Shaping an antibody against a cytidyltransferase-like protein

The target was a cytidyltransferase-like domain-containing protein from a marine sediment metagenome, possibly one domain of a longer chain. The site spanned its amino terminus and neighboring strands, helices and loops, mixing hydrophobic and charged side chains. The binder was an antibody Fv. Every structure and binding outcome here came from computation, and none was measured.

Target sequence: MKMVLVSGGFDPLHDGHLDLLEGAAQYGSVIVALTSDAWLVRKKGYAFLPWLVRARILRALEPVHDVINFNDGDNSTCSALLKVLPQIFANGGDRTEADSREHEVCHKFGIKELFDVGGPKKVSSQGLVNDAIFECTGLRP

Starting antibody: VH: DVQLQESGPSLVKPSQTLSLTCSVTGDSIFDGLLSWIRKFPGNRLEYMGYVNFNQKTWYNPSLKSRISITRDTSKNQYYLDLNSVTTEDTATYYCANWVLDYWGQGTLVTVSA VL: DIVLTQSPATLSVTPGNSVSLSCRASQSIGLNLHWYQQKSHESPRLLIKATALLESGIPSRFSGSGSGTDFTLSINSVETEDFGMYFCQQRYYDPRTFGGGTKLEIK

Predicted complex (target, then binder):
């Protein structure tokens, strides 16, 4: 069985995430390396949904085989790649090249890197939250 | 801070079903897949299979048709059933996470008349 | 199935000396080889993942090397707590398989 690793925050989940996950599932069993709440706070200033809630939602999606945590303190997926040692690391359309550290791990351990899985990015979780703030307050963040 | 504990009978008669439970306690974050592994007398280890959070399984072909691994999400428990056992199924049985870095203590199951 | 052959089956050593344990795979597994320690009445403990990556909390006297089909676990200056069984394991190809083990015992 081929394992396909996908990483991200998925916070909140949107249909672009589903495009990525369905695209990745064409290559094997999808394991989601789900970033921590702390990672979300570092990246966007808040966590919309806690890790356990995000994991439960993702596990309910048909293309998702399972969800794991990992140490994302260096802002990379390297520890998840080393934990899982998948056959494939699948990246969505907002990545044209993996982080150089992730690329080195993938090359060293024979992990095939895929890009543009799920097609072009149409929407972002941060954009959705910002639109909701604007609708409720009249203020742009 | 995640802990795994195997439980079940220590003695099973040939032709019966061996049934074990793995209980997961501690931190609520757990890698979704749970594995069962057994160690025979003579120190040979065999990977038996896994189950994910949604009851999807993979089983070692050597155990095909005899093995069932299931999960009860409300109890955070995982189950191993091995049908039609023989004395050759005498082993210490372990549960572990998918990447095999958290293991339970193991439970010895003896199959004898 | 990938067969992992460990040698020697038993290795007797005086504490303070260094040892090397061998694991040979029946076909290339790249760097996807893991090492476990199991002491009496304990569960297996992961020491080294992916050939050479030392797990958190594992003493630096343990190291791993190799690639392809030939792998080595080295213990520099063996301590009395190191005696027990050592297993190699691969999980890149199904089924996941373990080596037959090396028993490290006091000389």
């Amino acid at each position: 069985m081929k394992m396909v690793l996908v990483s991200g925050g998925f916070d909140p989940l949107h249909d672009g995430h589903l495009d990525l996950l369905e695209g990745a599932a064409q290559y094997g069993s999808v394991i989601v390396a789900l970033t921590s709440d702390a990672w979300l706070v570092r990246k966007k200033g808040y966590a919309f949904l806690p890790w356990l809630v995000r994991a439960r939602i993702l596990r309910a999606l048909e293309p998702v085989h399972d969800v794991i945590n990992f140490n994302d303190g260096d802002n990379s997926t390297c520890s998840a790649l080393l934990k899982v040692l998948p056959q494939i690391f699948a990246n969505g359309g907002d990545r044209t090249e993996a982080d150089s550290r992730e690329h080195e791990v993938c090359h060293k351990f024979g992990i095939k890197e895929l890009f543009d899985v799920g097609g072009p990015k149409k929407v972002s979780s941060q954009g959705l939250v910002n639109d909701a703030i604007f609708e409720c307050t009249g203020l742009r963040p | 801070d995640v802990q795994l504990q195997e439980s079940g009978p220590s003695l099973v008669k040939p032709s019966q079903t061996l049934s074990l439970t793995c209980s997961v306690t501690g931190d609520s974050i757990f890698d979704g897949l749970l594995s069962w592994i057994r160690k025979f007398p003579g120190n040979r280890l065999e990977y038996m299979g896994y189950v994910n959070f949604n009851q999807k399984t993979w089983y070692n072909p050597s155990l095909k048709s005899r093995i069932s691994i299931t999960r009860d999400t409300s109890k955070n428990q995982y189950y191993l059933d091995l049908n039609s056992v023989t004395t050759e199924d005498t082993a210490t049985y372990y549960c572990a996470n998918w990447v095999l870095d958290y293991w339970g203590q193991g439970t010895l199951v003896t199959v004898s008349a | 199935d990938i067969v992992l052959t460990q040698s020697p089956a038993t290795l007797s050593v005086t504490p303070g000396n260094s040892v090397s344990l061998s694991c040979r795979a029946s076909q290339s597994i790249g760097l996807n080889l893991h090492w476990y320690q199991q002491k009496s009445h304990e569960s297996p403990r992961l020491l080294i993942k992916a050939t050479a990556l030392l797990e958190s909390g594992i003493p630096s006297r343990f190291s791993g090397s190799g690639s392809g089909t030939d792998f080595t676990l080295s213990i520099n200056s063996v301590e009395t707590e190191d005696f027990g069984m050592y297993f190699c394991q691969q999980r890149y190809y199904d089924p996941r398989t373990f080596g037959g083990g090396t028993k490290l015992e006091i000389k």

H: and L: mark the antibody's heavy and light chains, each numbered sequentially, while residues without a prefix belong to the target. The starting design served as the first running best.

The first mutant put glutamate in place of H:Val99 and phenylalanine in place of L:Arg91, and the takeaway was that predicted binding deteriorated sharply. The valine, in CDR-H3, had rested against Lys83, and the arginine, in CDR-L3, had hydrogen-bonded to that lysine's backbone. Phenylalanine cannot donate such a bond, but no reliable pose emerged to show what happened.

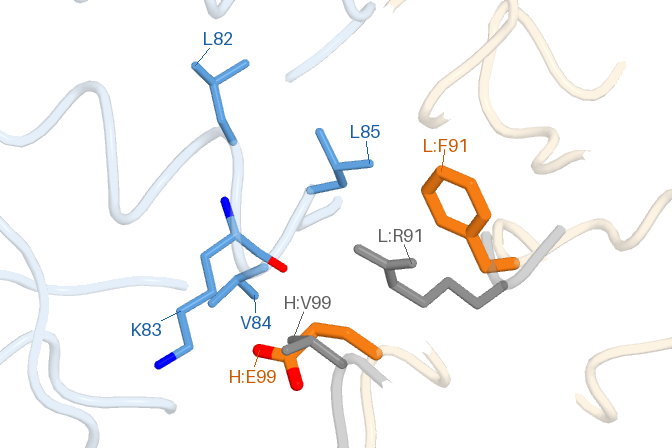
Phenylalanine at L:91 and glutamate at H:99 near Lys83 and Val84, with old side chains gray, new ones orange and target residues blue. Dashes in these pictures mark polar contacts in a single prediction; the discussion ignores those that don't recur across predictions.

After phenylalanine went in place of H:Tyr50 and glycine in place of L:Asp94, the antibody was predicted to bind far more loosely. The tyrosine, in CDR-H2, had touched Met1 and hydrogen-bonded to His65, while the aspartate, in CDR-L3, had bonded to the Met1 backbone. Both substitutions removed hydrogen-bonding groups, which may explain why the complex could not be modelled with confidence.

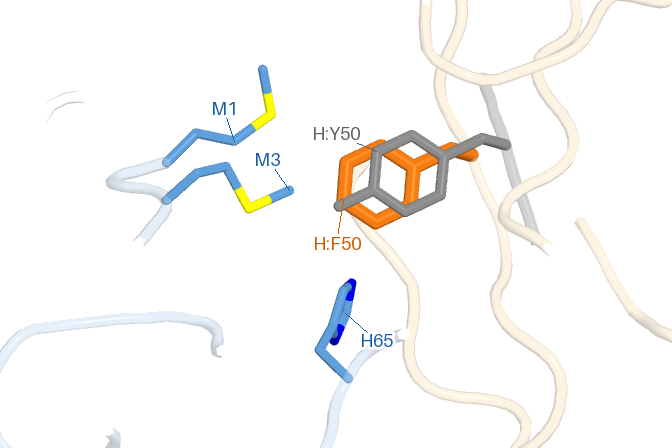
Phenylalanine in place of H:Tyr50, with Met1, Met3 and His65.

Introducing tyrosine in place of H:Ile29 and histidine in place of H:Phe53 gave an improvement in predicted binding. Position 29, in CDR-H1, still lay against Trp51 and Asn69, and position 53 against Arg59. An aromatic partner may have suited the tryptophan, but the unchanged contacts did not explain the gain. Both substitutions entered the running best.

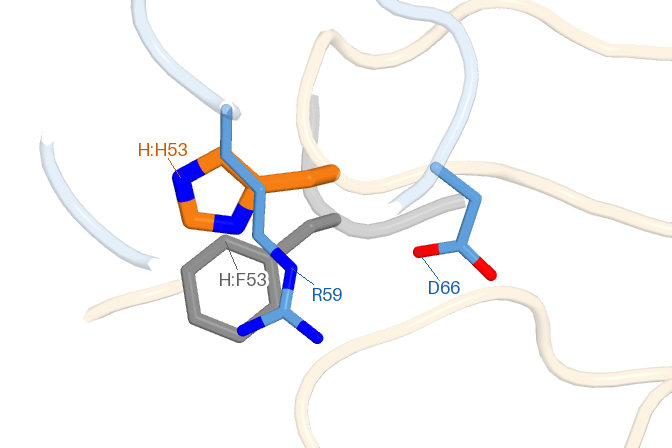
Histidine in place of H:Phe53, with Arg59 and Asp66.

Given isoleucine in place of H:Leu33, aspartate in place of H:Asn54, glutamate in place of L:Ala50 and histidine in place of L:Leu53, the next mutant was expected to fall far short of the running best. The antibody adopted a different pose. H:33 left Asp66 for Met3 and Leu85, and H:54 lost its bond to the Arg59 backbone. In CDR-L2, positions 50 and 53 abandoned Leu82, Leu85 and Phe109 for the region around Trp51, Arg59 and Asn69. Polar side chains plausibly suited their old hydrophobic patch poorly.

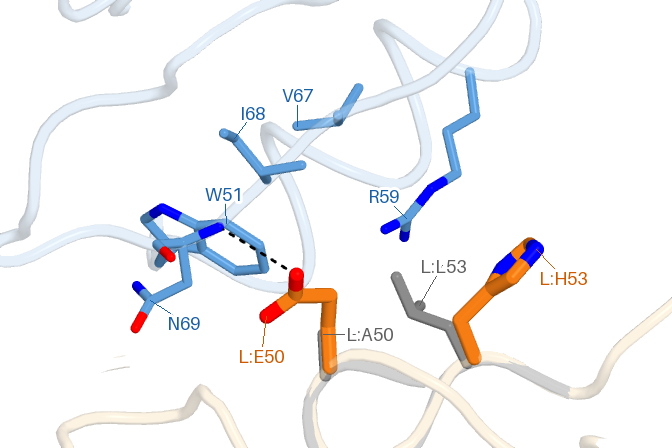
Glutamate at L:50 and histidine at L:53 with Trp51, Arg59, Ile68 and Asn69, the old binder laid onto the new pose.

Then came aspartate in place of H:Tyr50, tyrosine in place of L:Lys49, arginine in place of L:Ala50 and glutamine in place of L:Asp94: predicted to be a much worse binder. No trustworthy pose was found. The framework lysine had only grazed Leu82, but the other residues had engaged His65, the Leu85 and Phe109 patch, and Met1, so several footholds were disturbed at once.

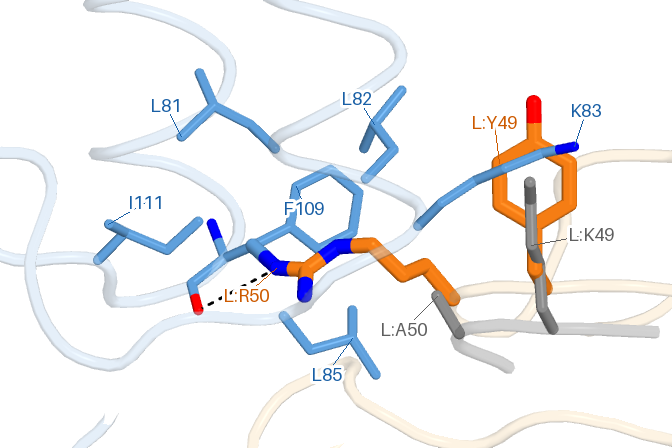
Arginine at L:50 and tyrosine at L:49, with Leu82, Leu85 and Phe109.

For glutamate in place of H:Tyr29, valine in place of H:Tyr50, phenylalanine in place of H:Asn52 and serine in place of L:Tyr92, the predicted verdict was unfavorable. Glutamate only brushed Trp51, and serine let go of Gln87. Valine and phenylalanine found hydrophobic contacts around Met1 but gave up their predecessors' hydrogen bonds to His65. New contacts from H:His53 to His65 and Asp66 apparently did not compensate.

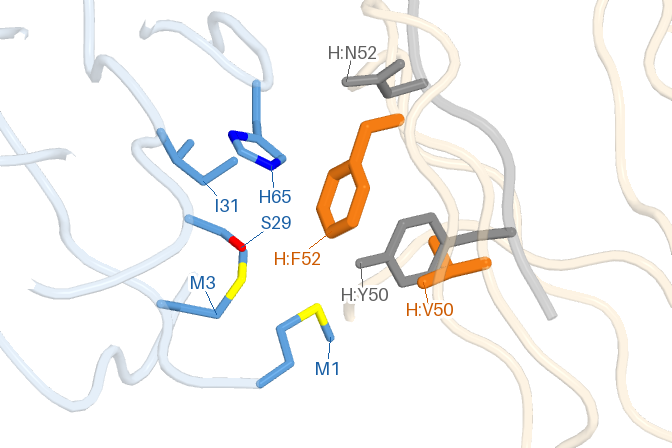
Phenylalanine at H:52 and valine at H:50, with Met1, Met3, Ile31 and His65.

With glutamate in place of H:Asp31, methionine in place of L:Leu31, arginine in place of L:Tyr92 and serine in place of L:Asp94, the upshot was that modelled binding deteriorated. Glutamate kept the backbone bond to Arg59. The visible losses were on the light chain, where methionine held Phe109 but not Lys108, and the hydrogen bonds to Gln87 and Met1 disappeared.

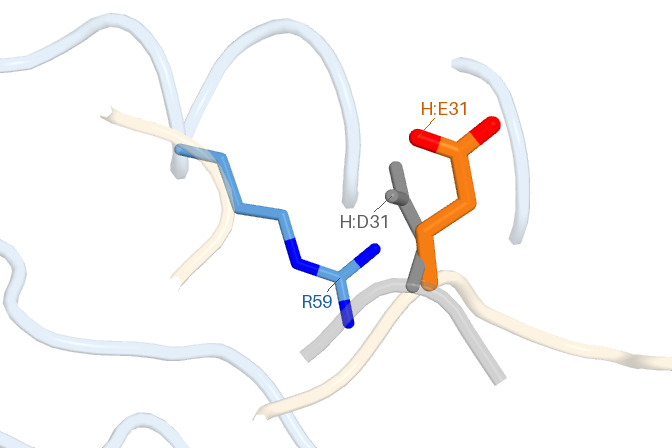
Glutamate in place of H:Asp31, with Arg59.

After tyrosine went in place of H:Trp58, methionine in place of H:Trp98, glutamate in place of H:Asp101 and glutamine in place of L:Asn32, the antibody was predicted to bind more tightly. The flexible methionine, in CDR-H3, met Met1 and Ile31 where tryptophan had met Met3 and Val84. Glutamine, one carbon longer than asparagine, settled on Leu85 and reached the Phe109 backbone with a hydrogen bond, and L:Arg91 gained a bond to the Val84 backbone. H:58 had no lasting contact, and H:101 only skimmed Lys83. No substitution could be credited separately, and all four joined the running best.

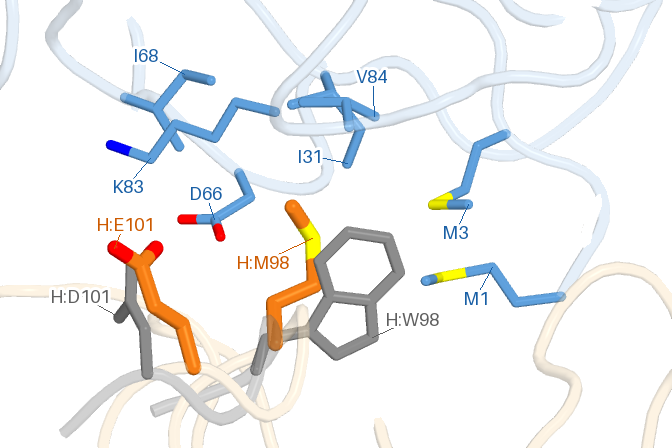
Methionine at H:98 and glutamate at H:101, with Met1, Met3, Ile31, Lys83 and Val84.

Introducing threonine in place of H:Val99 and serine in place of L:Asp94 brought a decline in predicted binding. Threonine, like valine, hardly touched the target. Serine lost the Met1 backbone bond, and H:Leu33 and H:Met98 also slipped off Met1, suggesting a looser modelled hold on the target's amino terminus.

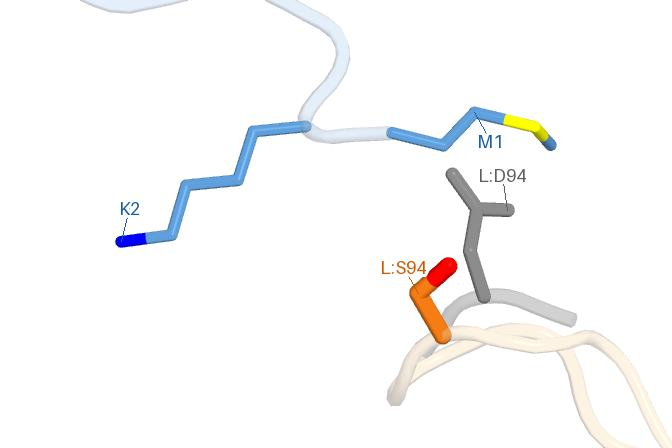
Serine in place of L:Asp94, with Met1 and Lys2.

Given serine in place of L:Leu53 and tyrosine in place of L:Asp94, the mutant was expected to trail the running best. The small serine kept Leu82 but lost Phe109. Tyrosine lay against Met1 and Met3 without the aspartate's hydrogen bond, and the heavy chain again lost contacts with Met1.

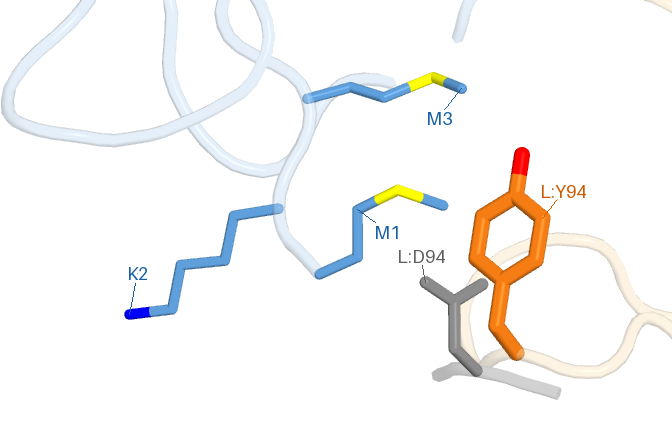
Tyrosine in place of L:Asp94, with Met1, Lys2 and Met3.

Valine in place of L:Ala50 and tyrosine in place of L:Arg91 made what was computed to be a much worse binder. Valine kept the alanine's partners, Leu85 and Phe109. Tyrosine, however, made neither of the arginine's bonds to the backbones of Lys83 and Val84, and L:Gln32 traded its Phe109 bond for one to Gln87. An arginine can donate to neighboring carbonyls at once, which a tyrosine presumably could not imitate.

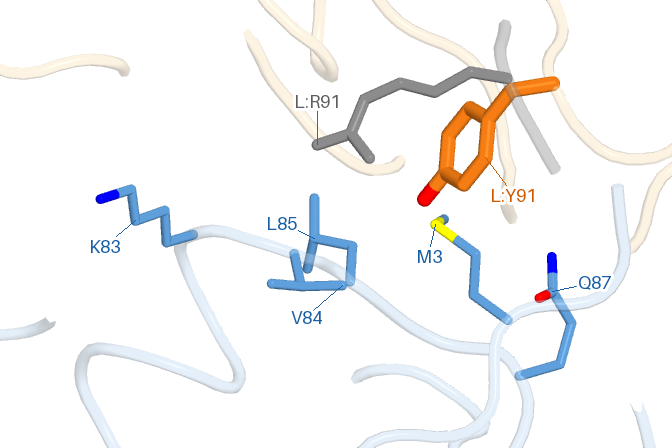
Tyrosine in place of L:Arg91, with Lys83, Val84, Leu85 and Gln87.

For glutamate in place of H:Asp31 and lysine in place of H:Asn54, the computed verdict was about neutral. Glutamate lost the aspartate's salt bridge and backbone bond to Arg59. Lysine exchanged the Arg59 backbone for those of Leu61, Glu62 and Val64. Gains and losses may have cancelled, and the running best stood.

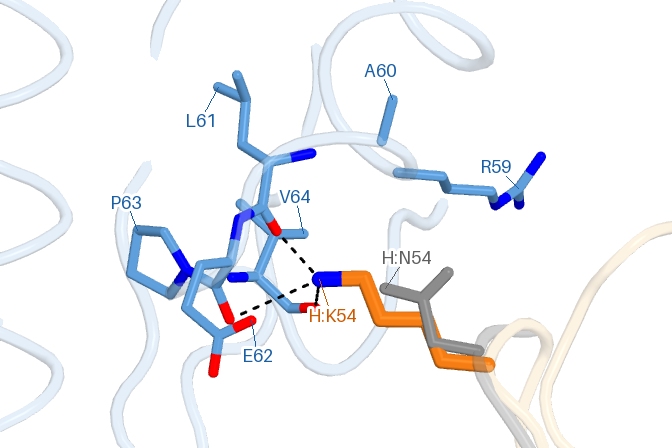
Lysine in place of H:Asn54, with Arg59, Leu61, Glu62 and Val64.

With glutamate in place of H:Asp31 and tyrosine in place of H:Gly32, the takeaway was that predicted binding improved. Glutamate turned from Arg59 to lie against Ile68 and form a salt bridge with Lys83. Where glycine had scarcely made contact, tyrosine leaned on Arg59 and bonded through its backbone to Asp66. The same glutamate had appeared earlier without any gain, so the benefit probably depended on the tyrosine or on the pairing. Both passed into the running best.

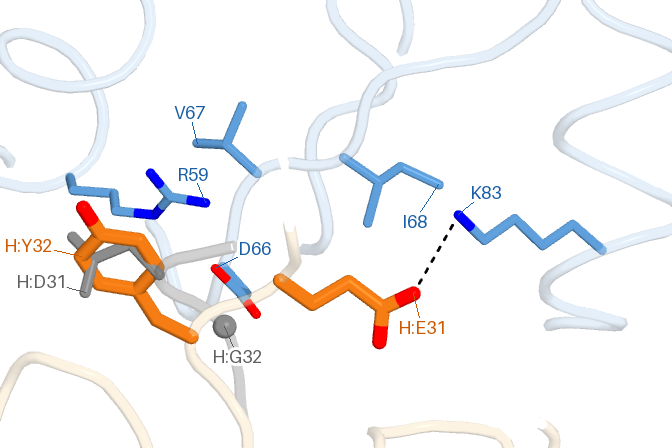
Glutamate at H:31 and tyrosine at H:32 with Arg59, Asp66, Ile68 and Lys83, the old binder laid onto the new pose.

After tyrosine went in place of L:Leu53 and leucine in place of L:Asp94, the antibody was predicted to bind more loosely. The ring added Leu82 to the existing Phe109 contact, but leucine touched Met1 without bonding to it. The bonds from L:Gln32 to Phe109 and from L:Arg91 to Val84 also went, so extra packing seemed a poor exchange.

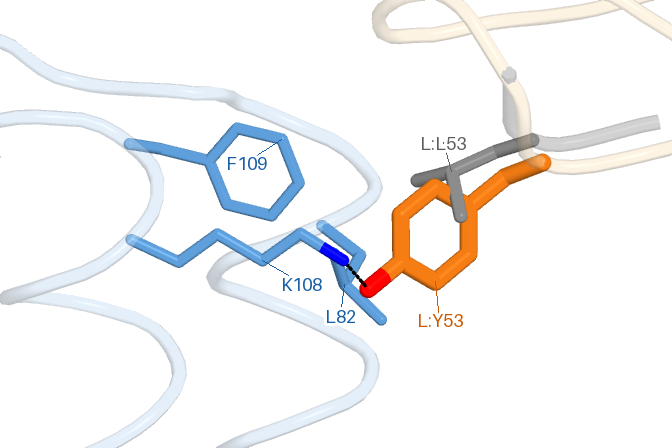
Tyrosine in place of L:Leu53, with Leu82, Lys108 and Phe109.

Introducing phenylalanine in place of L:Leu53 and tryptophan in place of L:Asp94 produced a steep decline in predicted binding. Again the ring at position 53 reached both Leu82 and Phe109, and again position 94 touched Met1 without the hydrogen bond. Elsewhere, H:Lys56 lost its salt bridge to Glu62 and H:Met98 left Asp66, hinting that the added bulk had shifted the interface.

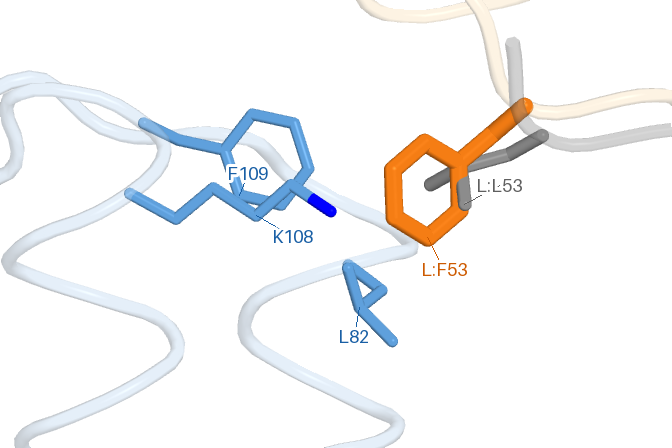
Phenylalanine in place of L:Leu53, with Leu82, Lys108 and Phe109.

Given arginine in place of H:Tyr29 and isoleucine in place of H:Tyr32, the mutant was expected to fall short of the running best. Arginine kept Leu52 and gained a backbone bond to Arg59, but lost Trp51, much as glutamate had at this position. Isoleucine preserved both partners of the tyrosine it replaced, so the lost packing on Trp51 was a plausible cause.

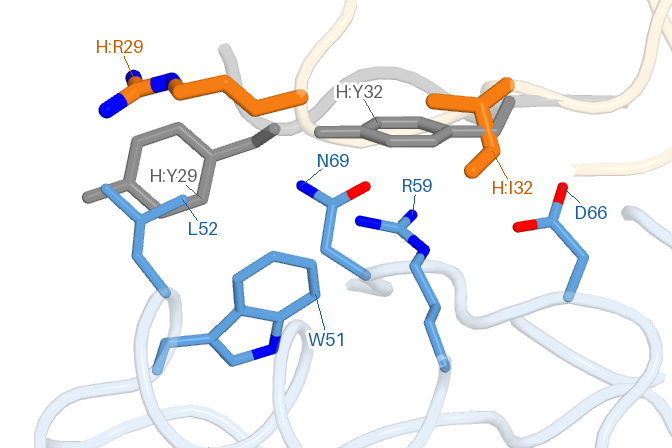
Arginine at H:29 and isoleucine at H:32, with Trp51, Leu52, Arg59 and Asp66.

Isoleucine in place of H:Ser28, phenylalanine in place of H:Tyr32, lysine in place of L:Arg91 and alanine in place of L:Tyr92 gave what was predicted to be a much worse binder. Isoleucine found no stable partner where serine had grazed Leu52, phenylalanine kept Arg59 but lost the Asp66 bond, and alanine all but released Gln87. Lysine retained the charge yet missed the Lys83 and Val84 backbones, suggesting that arginine's reach and geometry mattered.

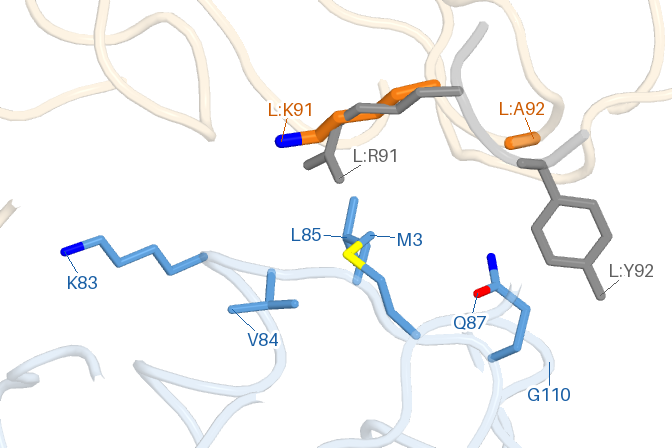
Lysine at L:91 and alanine at L:92, with Lys83, Val84 and Gln87.

The best design overall was the mutant that paired H:Glu31 with H:Tyr32, and it also carried H:Tyr29, H:His53, H:Tyr58, H:Met98, H:Glu101 and L:Gln32. It was predicted to bind far better than the start, with a confidently modelled interface.

Final antibody: VH: DVQLQESGPSLVKPSQTLSLTCSVTGDSYFEYLLSWIRKFPGNRLEYMGYVNHNQKTYYNPSLKSRISITRDTSKNQYYLDLNSVTTEDTATYYCANMVLEYWGQGTLVTVSA VL: DIVLTQSPATLSVTPGNSVSLSCRASQSIGLQLHWYQQKSHESPRLLIKATALLESGIPSRFSGSGSGTDFTLSINSVETEDFGMYFCQQRYYDPRTFGGGTKLEIK

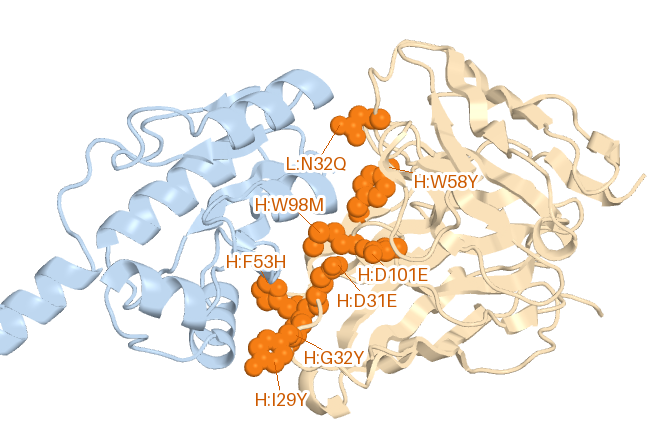
The whole final complex, with the target pale blue, the binder pale orange and side chains that differ from the start as orange spheres.

So what did this target want? On the heavy chain, the predictions favored an uncharged ring at H:29 against Trp51 and Leu52, glutamate at H:31 toward Lys83 together with tyrosine at H:32 on Arg59, and methionine at H:98 among Met3 and Ile31. Around His65 they favored side chains able to hydrogen-bond, namely H:Tyr50, H:Asn52 and H:His53. On the light chain, they favored alanine at L:50 and leucine at L:31 and L:53 around Phe109, with glutamine at L:32 reaching its backbone. CDR-L3 did best with L:Arg91 bonded to the Lys83 and Val84 backbones, L:Tyr92 on Gln87 and L:Asp94 bonded to Met1.

The predictions disfavored charge at H:29 or L:50, and trading hydrogen bonds for bulk. Every mutant that replaced H:Tyr50, L:Arg91, L:Tyr92 or L:Asp94 fared worse, although each carried other substitutions too, so these preferences remained inferences from combinations.